# Nanobody recognition of the UPF0147 protein GU362_03425

A charged, largely helical surface poses a chemical problem: a binder must bury its few greasy patches while replacing the water around its charges with suitable partners. The target here, the UPF0147 protein GU362_03425 from Nitrososphaerota, presents such a surface to a nanobody. Every structure and binding outcome below comes from computation, not experiment.

Target sequence: MSPSNKLENEKKIEQVVQQLTPLLTNKGIPRSLRNMLKETLDQLQDNSVSPAIRAANTVSVLEEVSQDPNIPSHIRVLIWNMMSLLETIRETS

Starting nanobody: QVQLVESGGGLVQVGGSLRLSCVVSGSVTNILFMGWYRQAPGKRREMVADIAEDGDAEYAGSVKGRFTISRDNAKKTSYLQMNNVKPEDTGVYYCRLIHNRTYWGQGTQVTVSS

Predicted starting complex, target first:
């Protein structure tokens, strides 16, 4: 049992926020994808939505971004790492 | 503590102009983006304009050519110049900044009347 599970999930979300934010100015990422990432940052910080739902929505967007052939490979790896972290967030009570 | 204060909202006639300002207070440096979003009654909040620290700006298609965003990095202030306003521009306008995360203002009402 993890009595601080909610706190751990919010910490994981904050880690992703910190990794995602610098990508928003990375001109190696196409502008349309940077805009998707900006919207995703806002969704990820919406505390009225559960961490699990925020994480799932973000993974969906990050997966779409990671599939774009114009993303540099080093950035693609960063996106995959964020997705991996978010996928550890579970809907348990 | 970071606070965003919008000003300049109000009533404006169709075809007129209005200038919104957003001042950032608190200990914040290196603001990556300053932007403006709006929300009409019964609609989702939508991006209007956004400007990076180097001046690179983005606009919603519905406002491009009519609205101009600018920022003064020294004053930690963004401006939205709204020209040739239309009824569909009516809504609550929110200042947004991205520094190490997103921060939002409380909003200022813009009402376009004919």
């Amino acid at each position: 049992m993890s009595p601080s599970n909610k706190l751990e999930n919010e910490k994981k979300i904050e880690q992703v926020v910190q990794q995602l934010t610098p990508l928003l100015t990375n001109k190696g990422i196409p502008r349309s994808l940077r805009n998707m990432l900006k919207e995703t940052l806002d969704q990820l910080q919406d505390n009225s939505v559960s961490p699990a739902i925020r994480a799932a929505n973000t993974v969906s967007v990050l997966e779409e971004v990671s599939q774009d052939p114009n993303i540099p490979s080093h950035i693609r790896v960063l996106i995959w790492n964020m997705m991996s972290l978010l996928e550890t967030i579970r809907e348990t009570s | 503590q970071v606070q965003l204060v919008e000003s300049g909202g109000g009533l404006v006639q169709v075809g007129g102009s209005l200038r919104l300002s957003c001042v950032v207070s608190g200990s914040v440096t290196n603001i990556l983006f300053m932007g403006w979003y709006r929300q009409a009654p019964g609609k989702r909040r939508e991006m209007v304009a956004d400007i990076a620290e180097d001046g690179d700006a983005e606009y919603a298609g519905s406002v491009k050519g009519r609205f101009t965003i600018s920022r003064d990095n020294a004053k930690k202030t963004s401006y939205l110049q709204m020209n040739n306003v239309k009824p569909e521009d009516t809504g609550v306008y929110y200042c947004r900044l991205i520094h190490n995360r997103t921060y939002w203002g409380q909003g200022t009402q813009v009402t376009v009347s004919s």

Numbering runs sequentially along each chain, without an antibody scheme. On the target, basic K27, R31, R34 and K38 and acidic E14 and D42 accompany hydrophobic L24 and L41. T25 and K27 lie in a loop, and the rest of the site is helical. Replacements are always made in the binder, starting from the running best, which is initially the nanobody above.

## The hydrophobic patch and its CDR3 border

The binder with F33Y and I98T is predicted to underperform the running best. Binder F33 in CDR1 rests against target L24, T25 and K38, while I98 in CDR3 covers target L24, K38 and L41. Both replacements bring hydroxyls to this patch, and threonine also offers less carbon surface, which may weaken packing. The variant has no reliable modelled pose, so its contacts are unknown.

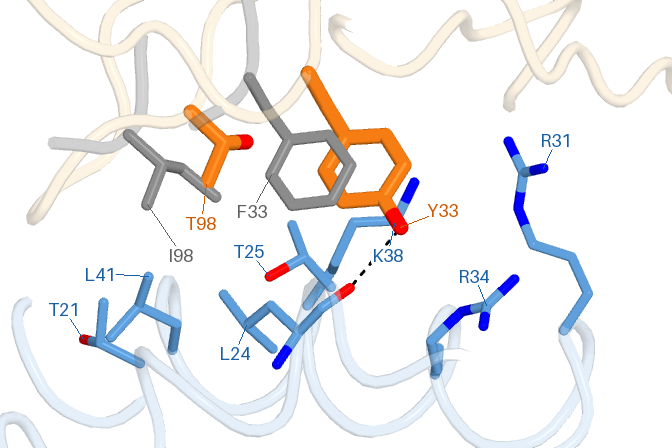
F33Y and I98T near target L24, T25, K38 and L41, with old side chains gray, new ones orange and target residues blue. Dashes in these pictures mark polar contacts in a single prediction; the text counts only contacts that most of the models share.

Taken together, T29S, H99N and T102V are a large predicted setback. Binder T29 in CDR1 has no persistent contact, and H99 in CDR3 only grazes target T21. Binder T102, however, hydrogen-bonds to target D42 and makes a backbone hydrogen bond with Q45. Valine keeps threonine's shape but lacks its hydroxyl, a plausible cost beside an aspartate, although the new pose is too uncertain to confirm it.

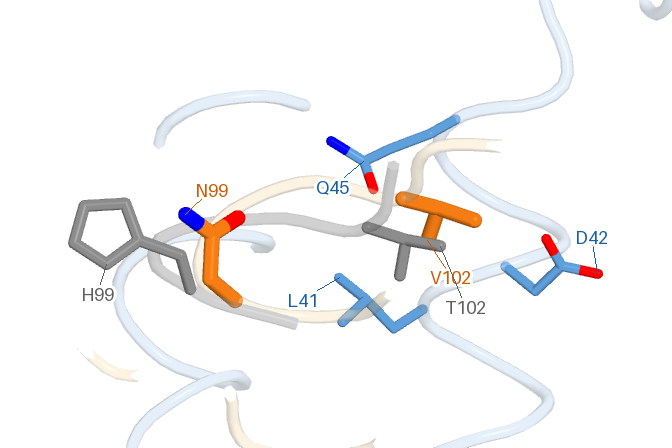
T102V and H99N with target L41, D42 and Q45.

## The charged rim and neighbouring loops

Modelled binding after D54E, D56Q and R101T is far worse than that of the running best. Binder D54 and D56 in CDR2 form salt bridges with target K27 and R31 respectively, and R101 in CDR3 pairs with target E14 while lying against Q45. No dependable pose emerges, but neutralising two charge partners on opposite sides of the site is a likely liability.

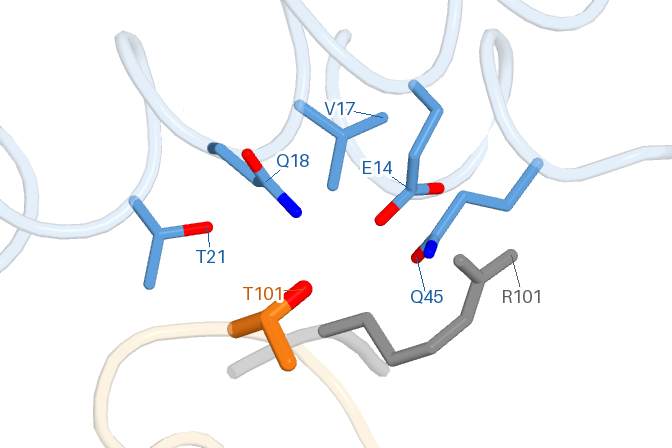
R101T with target E14, Q18 and Q45.

The D56S and N100G variant's affinity is estimated to be much lower than that of the running best. Serine removes a charge facing target R31. Binder N100 in CDR3 makes a backbone hydrogen bond with target Q18, which glycine could in principle retain, though its flexibility may loosen the loop. The placement of the variant remains unresolved.

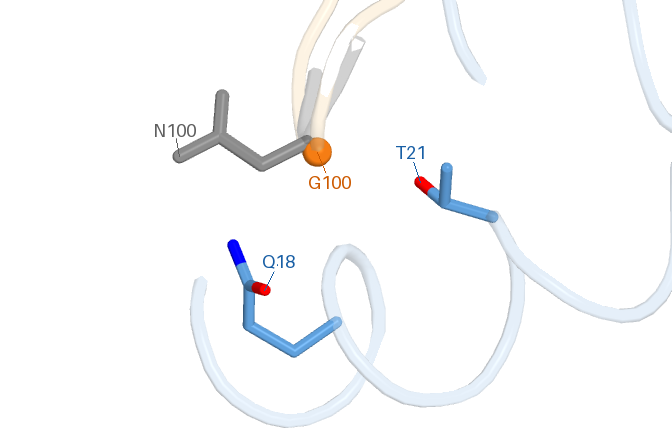
N100G near target Q18 and T21, with the variant laid onto the earlier design's pose.

The binder with D54R, D56T and R96N is expected to fall far short of the running best. The original residues form salt bridges with target K27, R31 and D42 respectively, the last from CDR3. Two become neutral, and the new arginine brings positive charge toward a lysine. Lost attraction and added repulsion could explain the result, though no trustworthy pose shows either.

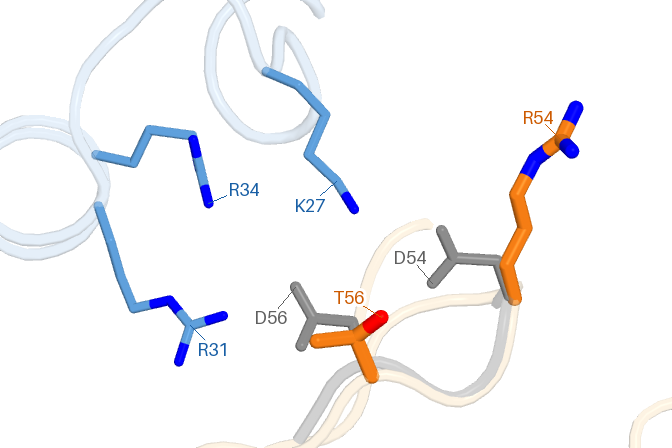
D54R and D56T near target K27, R31 and R34, with the variant laid onto the earlier design's pose.

The combination of L32R, F33E and R101V amounts to a severe computed setback. Binder L32 in CDR1 leans on target T25, beside the patch covered by F33. Both hydrophobic side chains become charged, while valine gives up the charge that pairs with target E14. Without a settled pose, these effects cannot be separated.

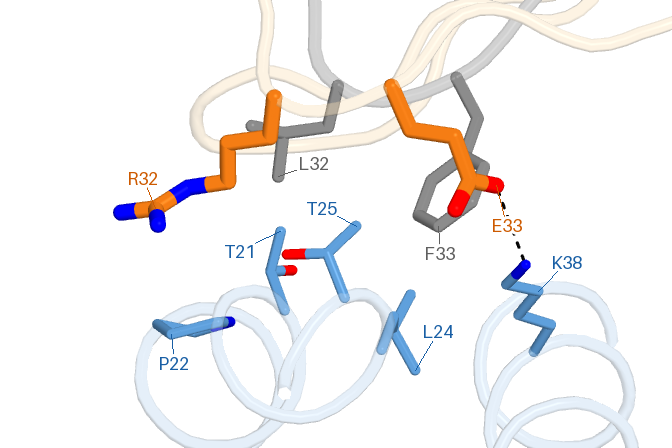
F33E and L32R with target L24, T25 and K38.

Predicted binding after D50Q, D56E and I98W is much worse than that of the running best. Glutamine removes the charge with which binder D50, in CDR2, engages target K38, whereas glutamate keeps the charge facing R31. Tryptophan may be too bulky for the space isoleucine fills between target L24, K38 and L41. The model cannot place this variant with confidence.

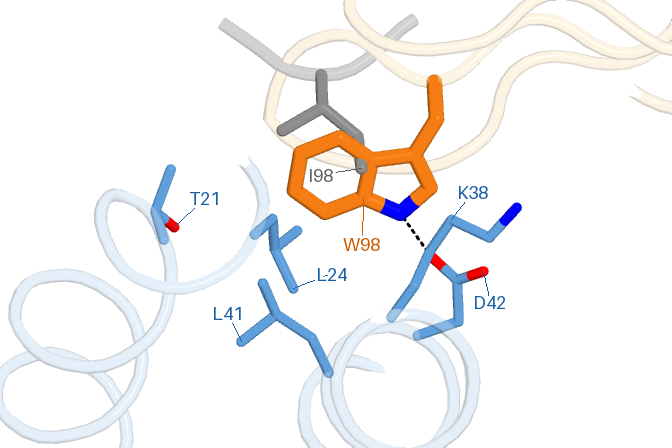
I98W with target L24, K38, L41 and D42.

The affinity of the T29S, I31F and D56E variant is estimated to be lower than that of the running best. Binder T29 and I31 in CDR1 make no lasting contact, and position 56 remains acidic for target R31. The old contacts do not explain this loss, and no reliable new pose is available.

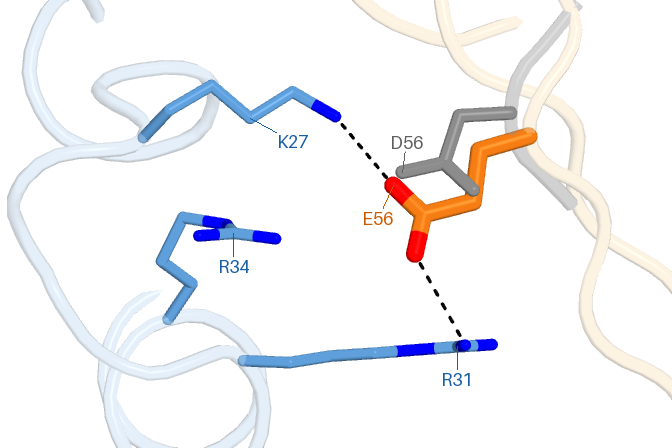
D56E with target K27, R31 and R34.

The binder with R96K and N100G is predicted to underperform the running best by a wide margin. Lysine preserves the charge facing target D42, but is shorter than arginine and offers fewer hydrogen-bonding directions. Glycine again may unsettle the backbone beside target Q18. Either could matter, and the pose is undetermined.

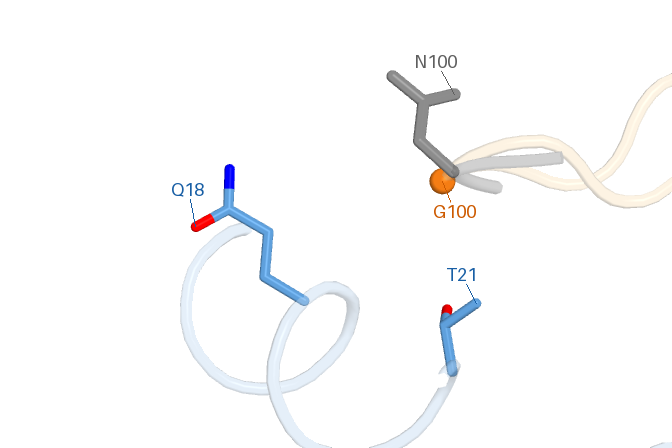
N100G with target Q18 and T21.

Pairing D56E with N100R gives a large predicted setback. The acid facing target R31 is retained, while a long cation replaces the asparagine at target Q18, directly beside binder R101. Crowding or repulsion within CDR3 is conceivable, but there is no credible pose against which to check this.

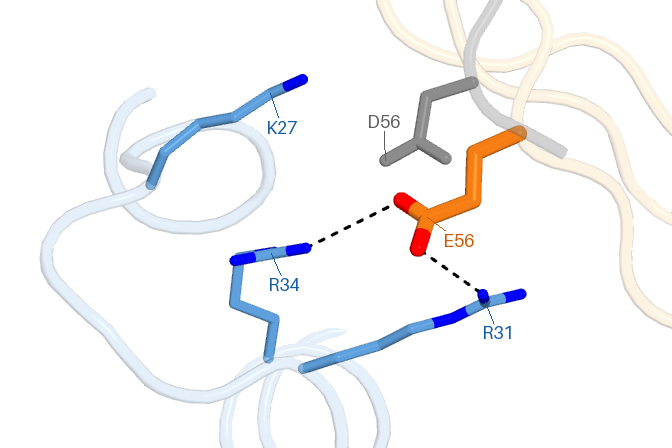
D56E beside target K27, R31 and R34.

Computed binding after L32R, N100S and R101K is far worse than that of the running best. Arginine replaces the leucine against target T25, serine shortens the residue at Q18, and lysine changes the geometry of the charge facing E14. The pose is again uncertain. Both variants containing L32R fare poorly, but both also alter binder R101, so the cause stays open.

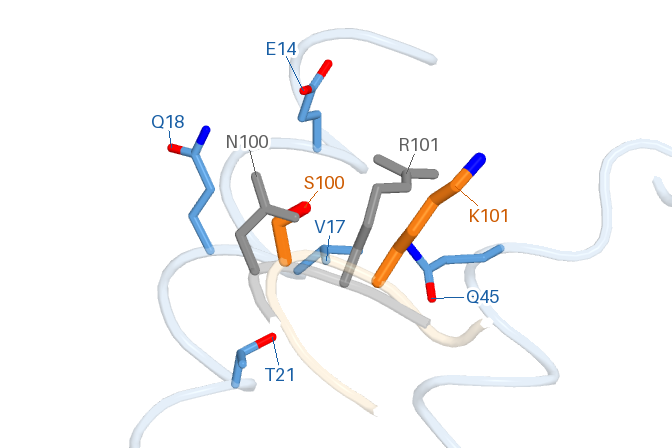
R101K and N100S with target E14, Q18 and Q45.

## Partners of target K27, K38 and D42

The D56E, H99W and T102S variant's affinity is estimated to be higher than that of the running best. Binder E56 forms salt bridges with both target K27 and R31, where the shorter aspartate reaches only R31. Binder S102 keeps the hydrogen bonds to target D42 and Q45, and W99, like histidine, merely brushes T21. The glutamate's reach may help, but D56E also occurs in three losing variants, so the gain belongs to the combination. All three replacements are carried forward.

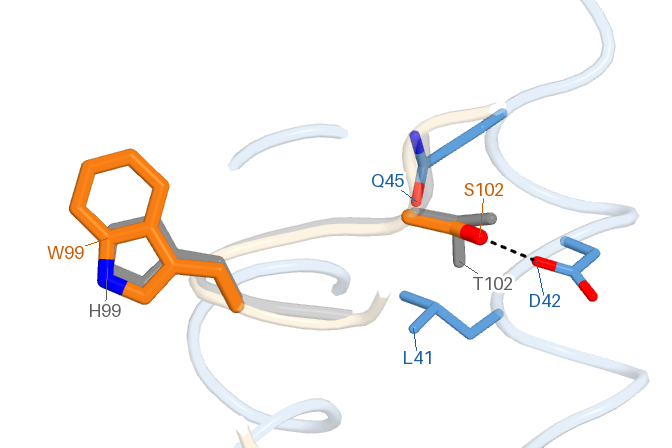
T102S and H99W with target L41, D42 and Q45.

The binder with E56L, R96I and S102R is expected to trail the new running best badly. Leucine cannot form the salt bridges to target K27 and R31. Isoleucine removes the arginine that lies along target K38 and pairs with D42. Although R102 supplies another cation nearby, it may not fit where serine does. No firm pose results.

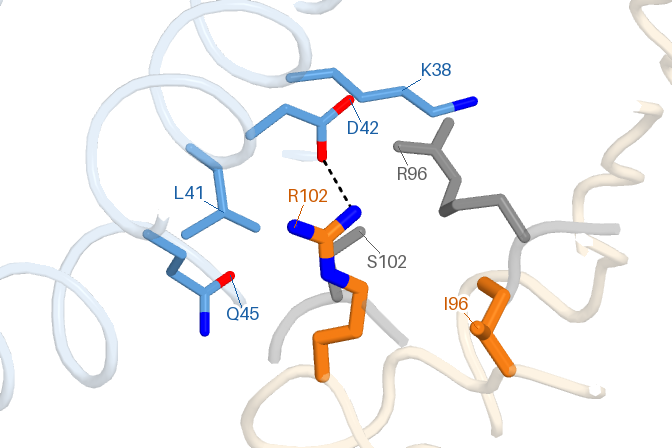
S102R and R96I with target K38, L41, D42 and Q45.

Together, F33E and N100D are a predicted improvement. Binder E33 gives up phenylalanine's contact with target L24, keeps that with T25, and forms a salt bridge with K38 instead of simply resting on it. Binder N100 only skims target V17 and T21 in the running best, whereas D100 recovers the backbone hydrogen bond with Q18.

Elsewhere, binder E58 in CDR2 gains a salt bridge to target R34, R96 hydrogen-bonds to the backbone of target K38, and framework W104 hydrogen-bonds to target D42. Binder L32, E58 and I98 lose contacts with target T25, N35 and L41 respectively, and E56 now pairs only with K27. The added polar contacts plausibly outweigh these losses. F33E also appears in a losing variant, with L32R and R101V, so its value may depend on its companions. Both F33E and N100D enter the running best.

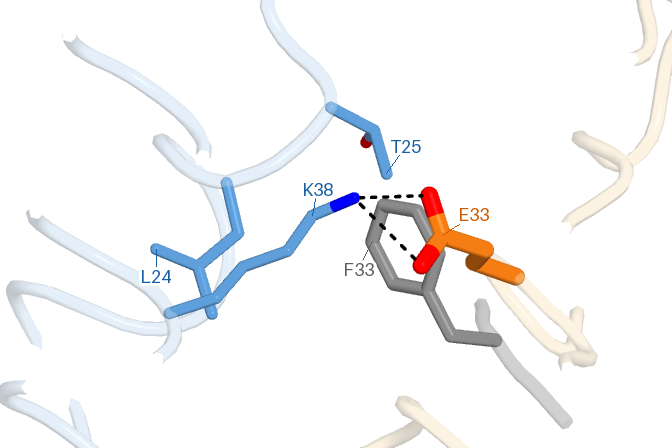
F33E with target L24, T25 and K38.

## The central helix contacts and the CDR3 edge

Modelled binding after E33Y and I98R is far worse than that of the running best. Binder Y33 lies against target L24 and K38 but cannot keep the salt bridge. Binder R98 hydrogen-bonds to target T21 and Q45 and contacts L24 and L41, where isoleucine covers L24 and K38. The pose shifts: binder E56 gains a salt bridge to target R34, but R101 loses E14 and Q45, and S102 leaves L41. The new contacts apparently fail to repay those displaced.

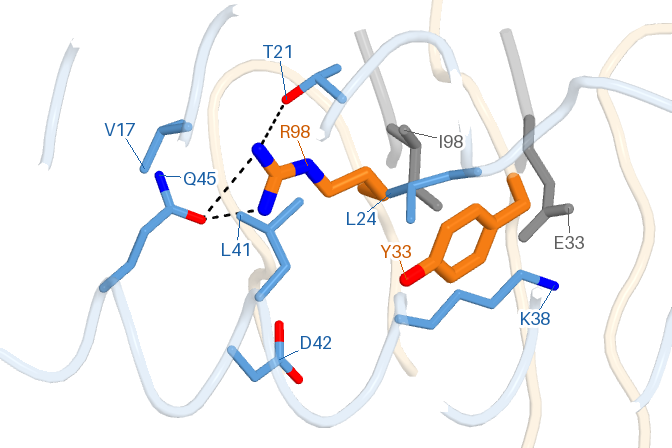
I98R and E33Y with target T21, L24, K38, L41 and Q45.

The affinity of the E56Y, R101N and S102T variant is estimated to be much lower than that of the running best. Binder Y56 only rests on target K27, and N101 hydrogen-bonds to target Q45 without reaching E14, so two salt bridges disappear. Binder T102 still touches target L41 but loses the hydrogen bonds to D42 and Q45. Binder R96 and W104 also lose hydrogen bonds. New packing of binder L32 and I98 on target T25 seems poor compensation.

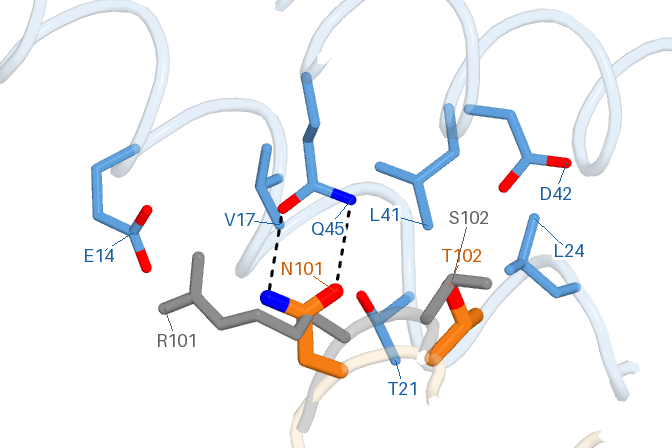
R101N and S102T with target E14, L41, D42 and Q45.

The binder with D100Q and S102T is predicted to underperform the running best heavily. Binder Q100 makes only glancing contact with target V17 and T21, losing the backbone bond with Q18. Binder T102 keeps its backbone bond with target Q45 but loses L41 and D42. Threonine does bond to D42 in the starting design, so the difficulty probably involves the surrounding loop geometry as well as the extra methyl group.

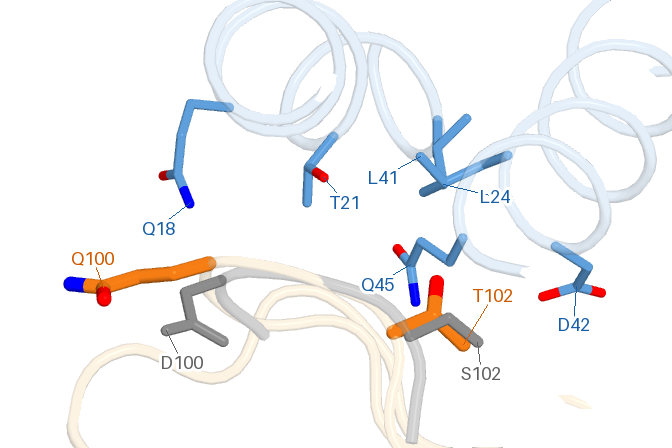
S102T and D100Q with target Q18, L41, D42 and Q45.

## The interface as a whole

The best design overall carries F33E, D56E, H99W, N100D and T102S. It is predicted to bind far better than the starting nanobody, with moderate confidence in the modelled interface.

Final sequence: QVQLVESGGGLVQVGGSLRLSCVVSGSVTNILEMGWYRQAPGKRREMVADIAEDGEAEYAGSVKGRFTISRDNAKKTSYLQMNNVKPEDTGVYYCRLIWDRSYWGQGTQVTVSS

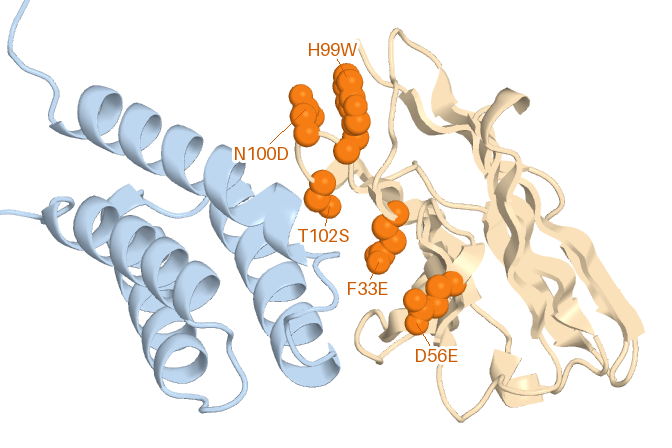
The final complex, with the target pale blue, the binder pale orange and side chains that differ from the start as orange spheres.

The predictions favor matched charges around a compact hydrophobic contact. Binder acids E33 and D50 meet target K38, E56 meets K27, and E58 meets R31 and R34. Binder arginines at 96 and 101 answer target D42 and E14. Between them, binder I98 covers target L24 and K38, and L32 rests on target T21. Along CDR3, the favored residues are aspartate at 100, with its backbone bond to target Q18, and a small hydroxyl-bearing serine at 102, which joins binder W104 in bonding to target D42.

Because replacements always come in groups, these preferences describe combinations. The predictions argue against neutralising or reversing the paired charges, exchanging the arginines even for lysine, placing polar or bulky residues at 98, and introducing glycine or long side chains at 100.